The target is the phosphate-specific transport system accessory protein PhoU.

Target sequence: MDNLNINQHISRQFNEELEDIRNRVMAMGGLVEQQLNDALQALTDSDTSLAEVVVTNDYRVNAMEVAIDEECTQILARRQPAASDLRLVIAVIKTITDLERIGDEAERIGRMALKFSEAHDAGKYLSGIGHLGAHVSKMLHGSLDAFARMDTEAAVEVARADRKADKEYEGILRELITYMMEDPRSIPHILEVMWSARALERIGDRARNICEYVVYLVQGKDVRHTSLEQVEKEAREFAERRRREKSE

Starting minibinder: DLKERATRFLKEAMEEPEDDEGFERALYRAFREFFDDLDKERDDGDDDEDDEEILEAFEEFKRVLIEILRRR

The two are predicted to dock like this:
């Protein structure tokens, strides 16, 4: 009786710890998503006050990463989790790493917004950034939603959207190269725009990584560096196996 | 080093065919490679020391790019 009550109490505390790291990852994701959207708005609206807020608040993203990483490390040390619980802790550790990197990229976009507040004519160089930014922001939101719901189909849809982001980035680069060839005096401004477009492309890549962690978490397979076609194939084969097993 | 790698791609673009389409493709490749190198350095190194090296590489890339495009 006493030993059973102790074990039930310990098991409940462990489940609460696992739920806490999930909630904290989602809170970190919300902050990072806000930072990205604010950076993009500051850039498109030439809002230097908002850009300053983005740059100043990046430390909060870093602080959340450190805190969640420490909590995950303590869980591993105290509990020795196995199977799906271990996969959750590992997926959280990897996700917060990518979220912190996304925060760094949002900060870079905010810093470009500050530099562009002093430039005339800069708006023509930004024509593609708004569309790519909106697409990547949607990918980030979708990746976090897929993580929260442990929804591998949603994760695959976000990973599929990364190919469109890559094509948009390539188009922006070509357009900006044309501007530089027409007027070499614009090169300093255009390079900052290029670096920010690269930042957006990297955010898309990071959102795809988070989607891969969702697949790992749910299916127990490490699909990093695997093609989208292979991930889709394995997801279909997994679903078909589950249907066959249920019908037998 | 990072500065030398940063300008290597641009020097290769100078050796490409002189027509505008060939030159544009070479520049596109140079930018793709340069930003890939910058991002790898950011991911692998100490933030403070890498920030200074990255900024120096970015400034050198910019200087060489301006020189190349002014010649055309």
């Amino acid at each position: 009786m006493d030993n059973l009550n102790i074990n039930q109490h310990i098991s409940r505390q462990f489940n609460e710890e696992l739920e806490d790291i999930r909630n904290r990852v989602m809170a970190m994701g919300g902050l990072v998503e806000q930072q990205l959207n604010d950076a993009l708005q500051a850039l498109t609206d030439s809002d230097t006050s908002l850009a300053e807020v983005v740059v100043t608040n990046d430390y909060r993203v870093n602080a959340m990463e450190v805190a969640i990483d420490e909590e995950c490390t303590q869980i591993l040390a105290r509990r020795q989790p196995a199977a799906s619980d271990l996969r959750l802790v590992i997926a959280v550790i990897k996700t917060i790493t990518d979220l912190e990197r996304i925060g760094d990229e949002a900060e870079r976009i905010g810093r470009m917004a500050l530099k562009f507040s002093e430039a005339h004519d800069a708006g023509k160089y930004l024509s593609g950034i708004g569309h790519l930014g909106a697409h990547v922001s949607k990918m980030l939101h979708g990746s976090l939603d897929a993580f929260a719901r442990m929804d591998t189909e949603a994760a695959v849809e976000v990973a599929r959207a990364d190919r469109k982001a890559d094509k948009e980035y390539e188009g922006i680069l070509r357009e900006l190269i044309t501007y530089m060839m027409e007027d070499p005096r614009s090169i300093p401004h255009i390079l900052e725009v290029m670096w920010s477009a690269r930042a957006l492309e990297r955010i898309g890549d990071r959102a795809r990584n988070i989607c891969e962690y969702v697949v790992y978490l749910v299916q127990g397979k490490d699909v990093r560096h695997t093609s989208l076609e292979q991930v889709e194939k394995e997801a279909r084969e997994f679903a078909e196996r589950r249907r066959r097993e249920k019908s037998e | 080093d990072l500065k030398e790698r940063a300008t290597r791609f641009l020097k290769e673009a100078m050796e490409e065919p002189e027509d505008d389409e060939g030159f544009e493709r070479a520049l596109y490749r140079a930018f793709r490679e340069f930003f890939d190198d910058l991002d790898k350095e950011r991911d692998d190194g100490d933030d403070d020391e890498d920030d200074e090296e990255i900024l120096e590489a970015f400034e050198e890339f910019k200087r060489v790019l301006i020189e190349i495009l002014r010649r055309r």

All structures and binding outcomes here are predicted from models of the complex, not measured.

## Candidate 1

Problem: The binder's Phe35, in helix 2, rests against target Met194, Trp195 and Arg198. What does F35W do?

Solution: It ties with the starting design by the score. Trp35 meets the same residues, suggesting that the larger ring fits but adds little. The mutation is dropped.

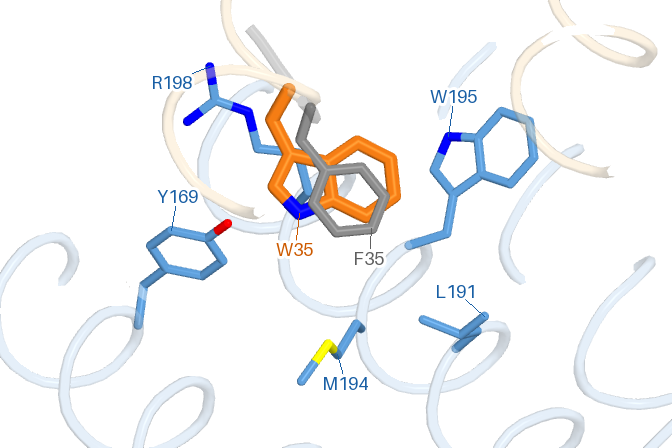
F35W near target Met194, Trp195 and Arg198, with the old side chain gray, the new one orange and target residues blue. Dashes in these pictures mark polar contacts in a single prediction; only those that persist from model to model count as bonds in the text.

## Candidate 2

Problem: Binder Glu24, in helix 2, grazes target Arg174, Ile177, Thr178 and Met181. How does the shorter E24D fare?

Solution: It underperforms the start in silico and is discarded. Asp24 only brushes Met181, and binder Leu69 loses target Pro184. Aspartate's poor fit to helices may contribute.

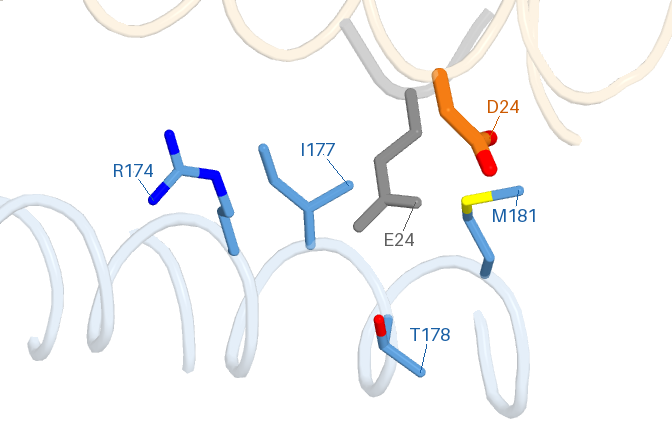
E24D with target Arg174, Ile177, Thr178 and Met181.

## Candidate 3

Problem: Binder Tyr28 lies on target Glu170, Leu173, Arg174 and Ile177. What follows from Y28E?

Solution: The score is about level, so tyrosine stays. Glu28 loses Glu170 but keeps the others and forms a salt bridge with Arg174, which may offset the missing ring.

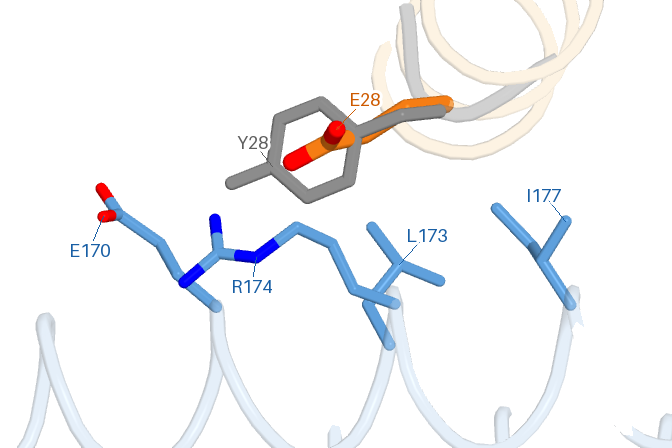
Y28E with target Glu170, Leu173, Arg174 and Ile177.

## Candidate 4

Problem: Binder Asp39, in helix 2, forms salt bridges with target Arg198 and Arg202, close to the like-charged Glu105. What happens with D39E?

Solution: This candidate is inferior to the start by the score and is rejected. Glu39 keeps the Arg202 bridge and remains near Glu105, but loses Arg198. The extra methylene probably moves the charge out of position.

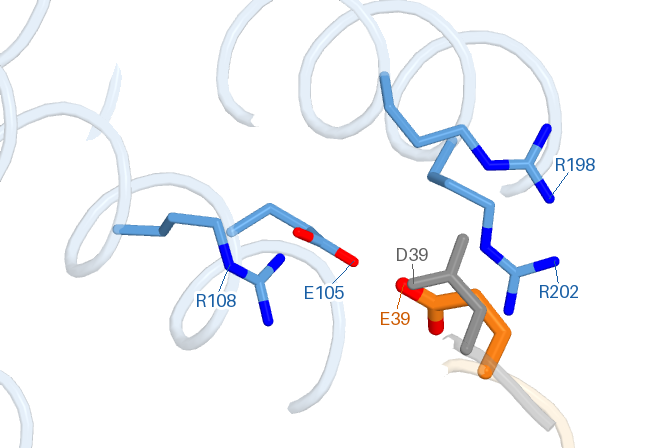
D39E with target Glu105, Arg198 and Arg202.

## Candidate 5

Problem: In helix 3, binder Leu65 contacts target Met180, Ile187 and Leu191. How does L65V compare?

Solution: It matches the start in silico and is not kept. Val65 reaches only Leu191, while binder Lys62 gains a salt bridge with target Glu192, possibly compensating.

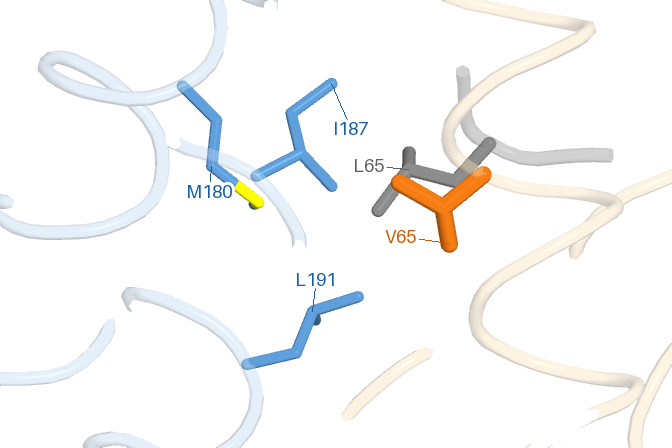
L65V with target Met180, Ile187 and Leu191.

## Candidate 6

Problem: Binder Phe31, in helix 2, sits against target Ile177, Met180, Leu191 and Met194. What is the effect of F31D?

Solution: The score hardly moves, and the start stands. Asp31 retains only Met194, while binder Phe61 gains target Leu191 and binder Lys62 pairs with target Glu192. A charge on this nonpolar patch would normally be costly, so the ring may contribute less than its contacts suggest.

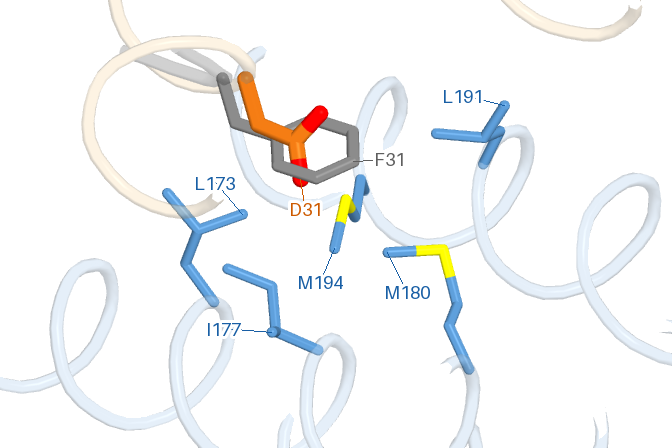
F31D with target Ile177, Met180, Leu191 and Met194.

## Candidate 7

Problem: Binder Asp20, in helix 2, skims target Met181, and Asp39 bridges to target Arg198 and Arg202. What does D20V/D39S do?

Solution: It underperforms the start by a wide margin in silico and is dropped. The model cannot place the binder reliably. Removing Asp39's charge is a plausible cause, but neither mutation is tested alone.

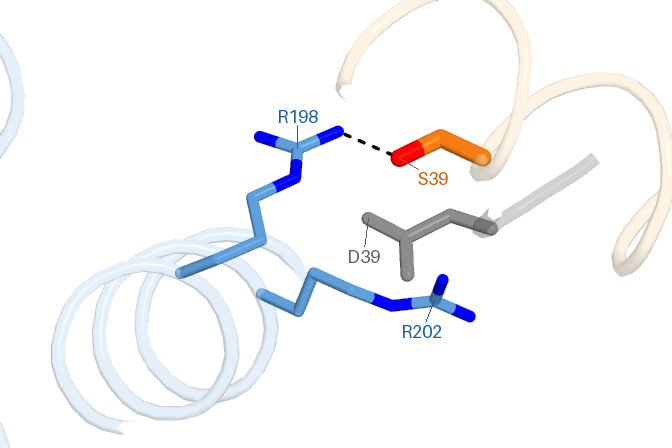
D39S with target Arg198 and Arg202.

## Candidate 8

Problem: Binder Lys62, in helix 3, leans on target Pro188 and Leu191. How does K62R fare?

Solution: By the score it is roughly equal to the start, and lysine stays. Arg62 touches only Leu191 and forms no salt bridge, so its guanidinium group apparently offers nothing extra.

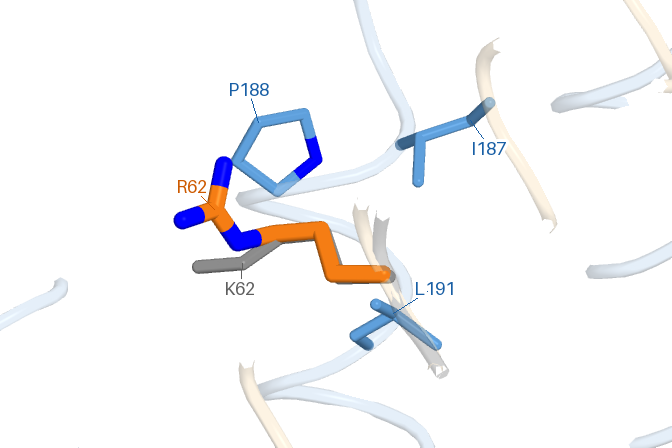
K62R with target Ile187, Pro188 and Leu191.

## Candidate 9

Problem: Binder Glu24 lightly touches the target around Met181, and Phe58, in helix 3, presses on target Leu191 and Trp195. What comes of E24D/F58L?

Solution: The pair is far inferior to the start by the score and is discarded. No dependable binding arrangement emerges. E24D is already unfavorable alone; the larger drop suggests that Leu58 adds to the cost, at least in this combination.

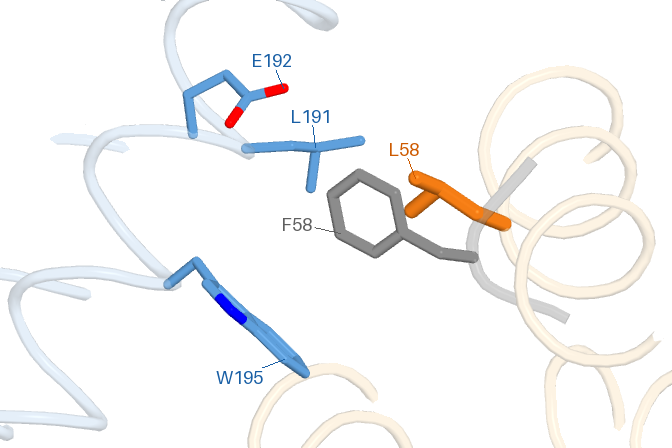
F58L with target Leu191, Glu192 and Trp195.

## Candidate 10

Problem: Binder Glu24 makes only glancing contacts, while Leu69, late in helix 3, meets target Met180, Pro184 and Ile187. What does E24A/L69V do?

Solution: It outperforms the start in silico and becomes the best design so far. Ala24 settles against Met181, and Val69 keeps Pro184 and Ile187 but loses Met180. Binder Phe61 and Arg70 gain target Leu191 and Pro184, respectively. Binder Phe23 reaches target Met181, as it also does in several unimproved candidates. Smaller side chains may let the helices seat better, though the credit cannot be divided.

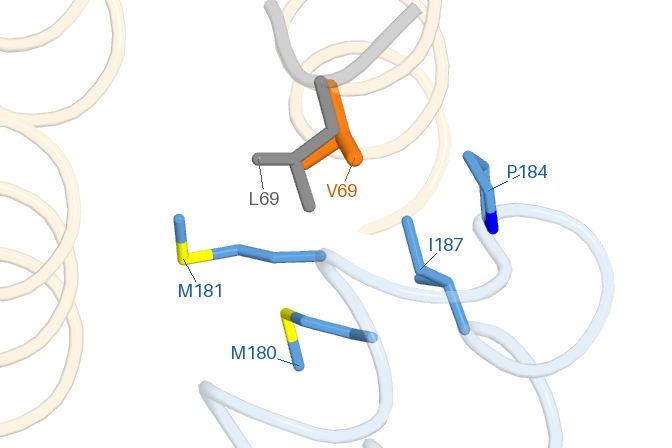
L69V with target Met180, Met181, Pro184 and Ile187.

## Candidate 11

Problem: Binder Leu27, in helix 2, contacts target Ile177 and Met181, while Asp47, in a loop, has no lasting target contact. How does L27A/D47E compare?

Solution: It is greatly inferior by the score to the best design so far and is rejected. Neither new residue holds a target contact, and binder Arg70 loses target Pro184. Lost hydrophobic packing at position 27 is the likelier cause, although it is not isolated.

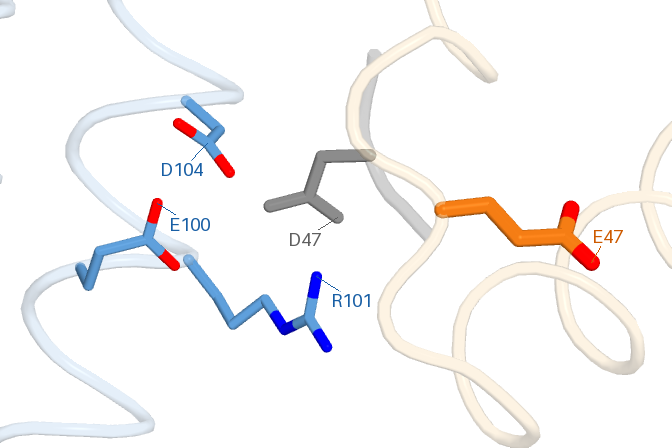
D47E with target Glu100, Arg101 and Asp104.

## Candidate 12

Problem: Binder Phe35 touches target Met194, Trp195 and Arg198, and Phe58 now touches target Leu191, Glu192 and Trp195. What follows from F35W/F58K?

Solution: In silico it draws level with the best design so far and is not adopted. Trp35 adds target Tyr169 and Leu173, while Lys58 keeps only Trp195. Binder Arg32 and Arg42 lose their salt bridges with target Glu170 and Glu105, respectively. Gains and losses may cancel.

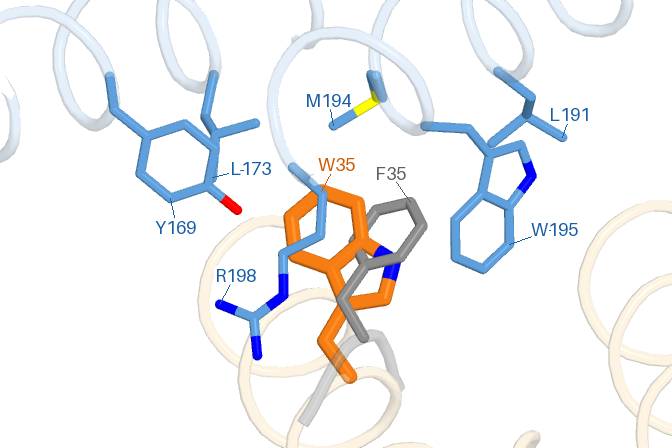
F35W with target Tyr169, Leu173, Met194, Trp195 and Arg198.

## Candidate 13

Problem: Binder Tyr28 now rests on target Leu173, Arg174 and Ile177. What happens when Y28F removes its hydroxyl?

Solution: The score is essentially unchanged, so tyrosine remains. Phe28 keeps those contacts and adds target Glu170. The hydroxyl appears dispensable.

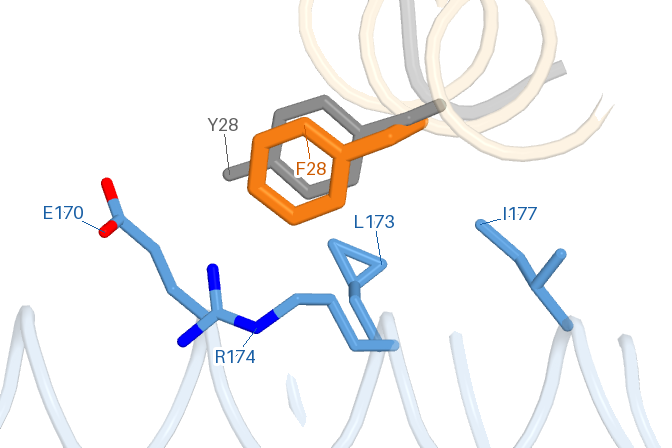
Y28F with target Glu170, Leu173, Arg174 and Ile177.

## Candidate 14

Problem: Binder Phe23, in helix 2, lies against target Met181. How does F23E fare?

Solution: It underperforms the best design so far in silico and is dropped. Glu23 scarcely reaches Met181, binder Asp20 loses that methionine, and binder Arg70 loses target Pro184. A carboxylate probably covers this nonpolar spot less well than a ring.

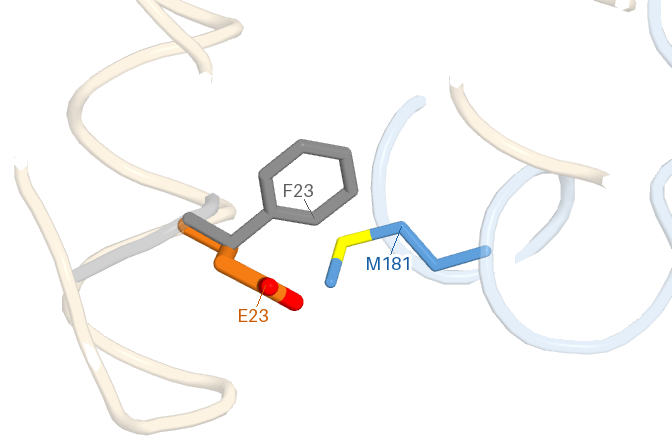
F23E with target Met181.

## Candidate 15

Problem: Binder Phe31 still contacts target Ile177, Met180, Leu191 and Met194. What does F31I do?

Solution: It is superior by the score and joins E24A/L69V in the best design so far. Ile31 touches only Ile177 and Met194, so added contacts cannot explain the gain. Perhaps a compact side chain fits more easily, while isoleucine preserves the nonpolar character that aspartate lacks.

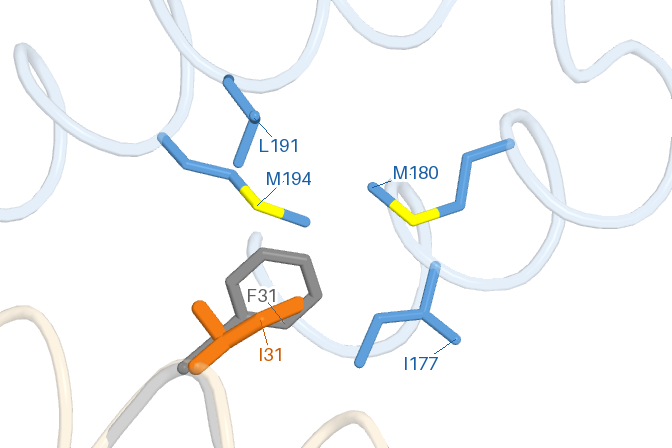
F31I with target Ile177, Met180, Leu191 and Met194.

## Candidate 16

Problem: Binder Arg32, in helix 2, pairs with target Glu170 and touches Leu173, while Phe58 meets target Leu191, Glu192 and Trp195. What comes of R32M/F58W?

Solution: It performs on a par with the best design so far in silico and is set aside. Met32 gives up the salt bridge and only grazes target Tyr169, Leu173 and Arg198. Trp58 keeps the same neighbors. The bridge seems nonessential, unless the larger ring masks its loss.

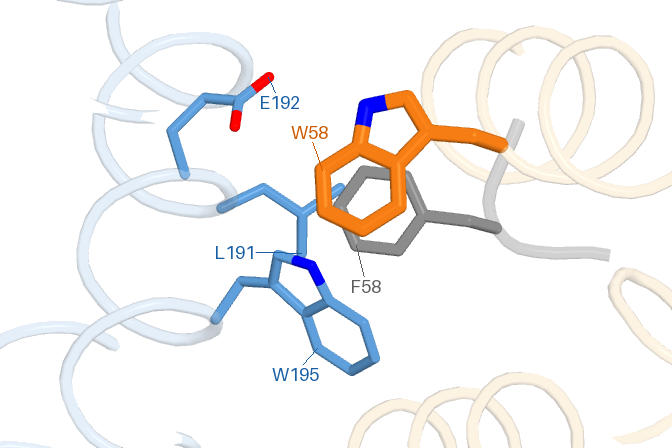
F58W with target Leu191, Glu192 and Trp195.

## Candidate 17

Problem: Binder Asp46, in a loop, makes no stable contact with the target. What is the effect of the charge reversal D46K?

Solution: The score shows no clear difference, and aspartate stays. Lys46 also remains clear of the target, which probably explains why its charge matters little.

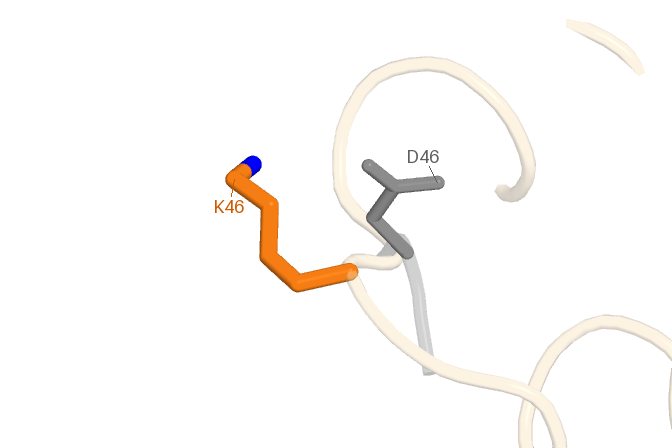
D46K, with no target residue close enough to be drawn.

## What the predictions favor

The best design overall carries E24A/F31I/L69V. It is far superior to the start by the score, and its interface is modelled with confidence.

Final sequence: DLKERATRFLKEAMEEPEDDEGFARALYRAIREFFDDLDKERDDGDDDEDDEEILEAFEEFKRVLIEIVRRR

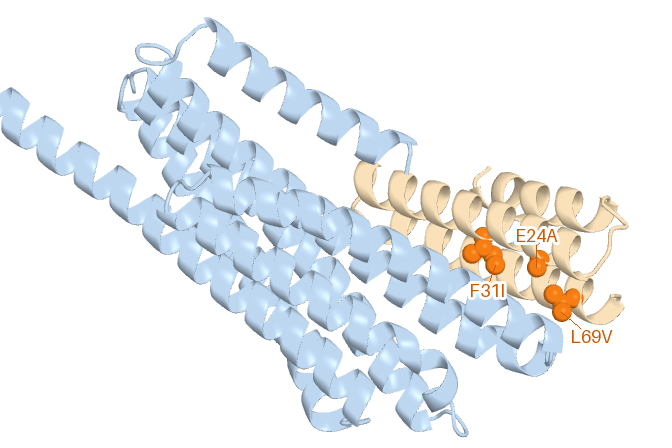
The final complex, with the target pale blue, the binder pale orange and side chains that differ from the start as orange spheres.

The predictions favor nonpolar side chains from binder helices 2 and 3 along the target's hydrophobic stretch. Binder Phe23, Ala24 and Leu27 cover target Met181, with Leu27 and Ile31 on target Ile177. Binder Leu65, Ile66 and Val69 meet target Ile187, while Phe35, Leu38 and Phe58 gather around target Trp195. More bulk is not automatically better: isoleucine is preferred to phenylalanine at binder position 31, Ala24 and Val69 help as a pair, and tryptophan at 35 brings no gain.

The target's basic patch appears to want acidic partners. Binder Asp36 and Asp39 pair with target Arg198, Asp39 also with Arg202, and Asp43 with Arg101, Arg202 and Arg206. Of these binder positions only 39 is varied, and there the short aspartate is favored.

Binder positions 28, 46, 62 and 65 tolerate the substitutions tried. The predictions argue against glutamate at 23 or 39 and aspartate at 24. They also warn against shrinking Leu27, neutralizing Asp39 or placing leucine at 58, though that evidence comes only from paired mutations.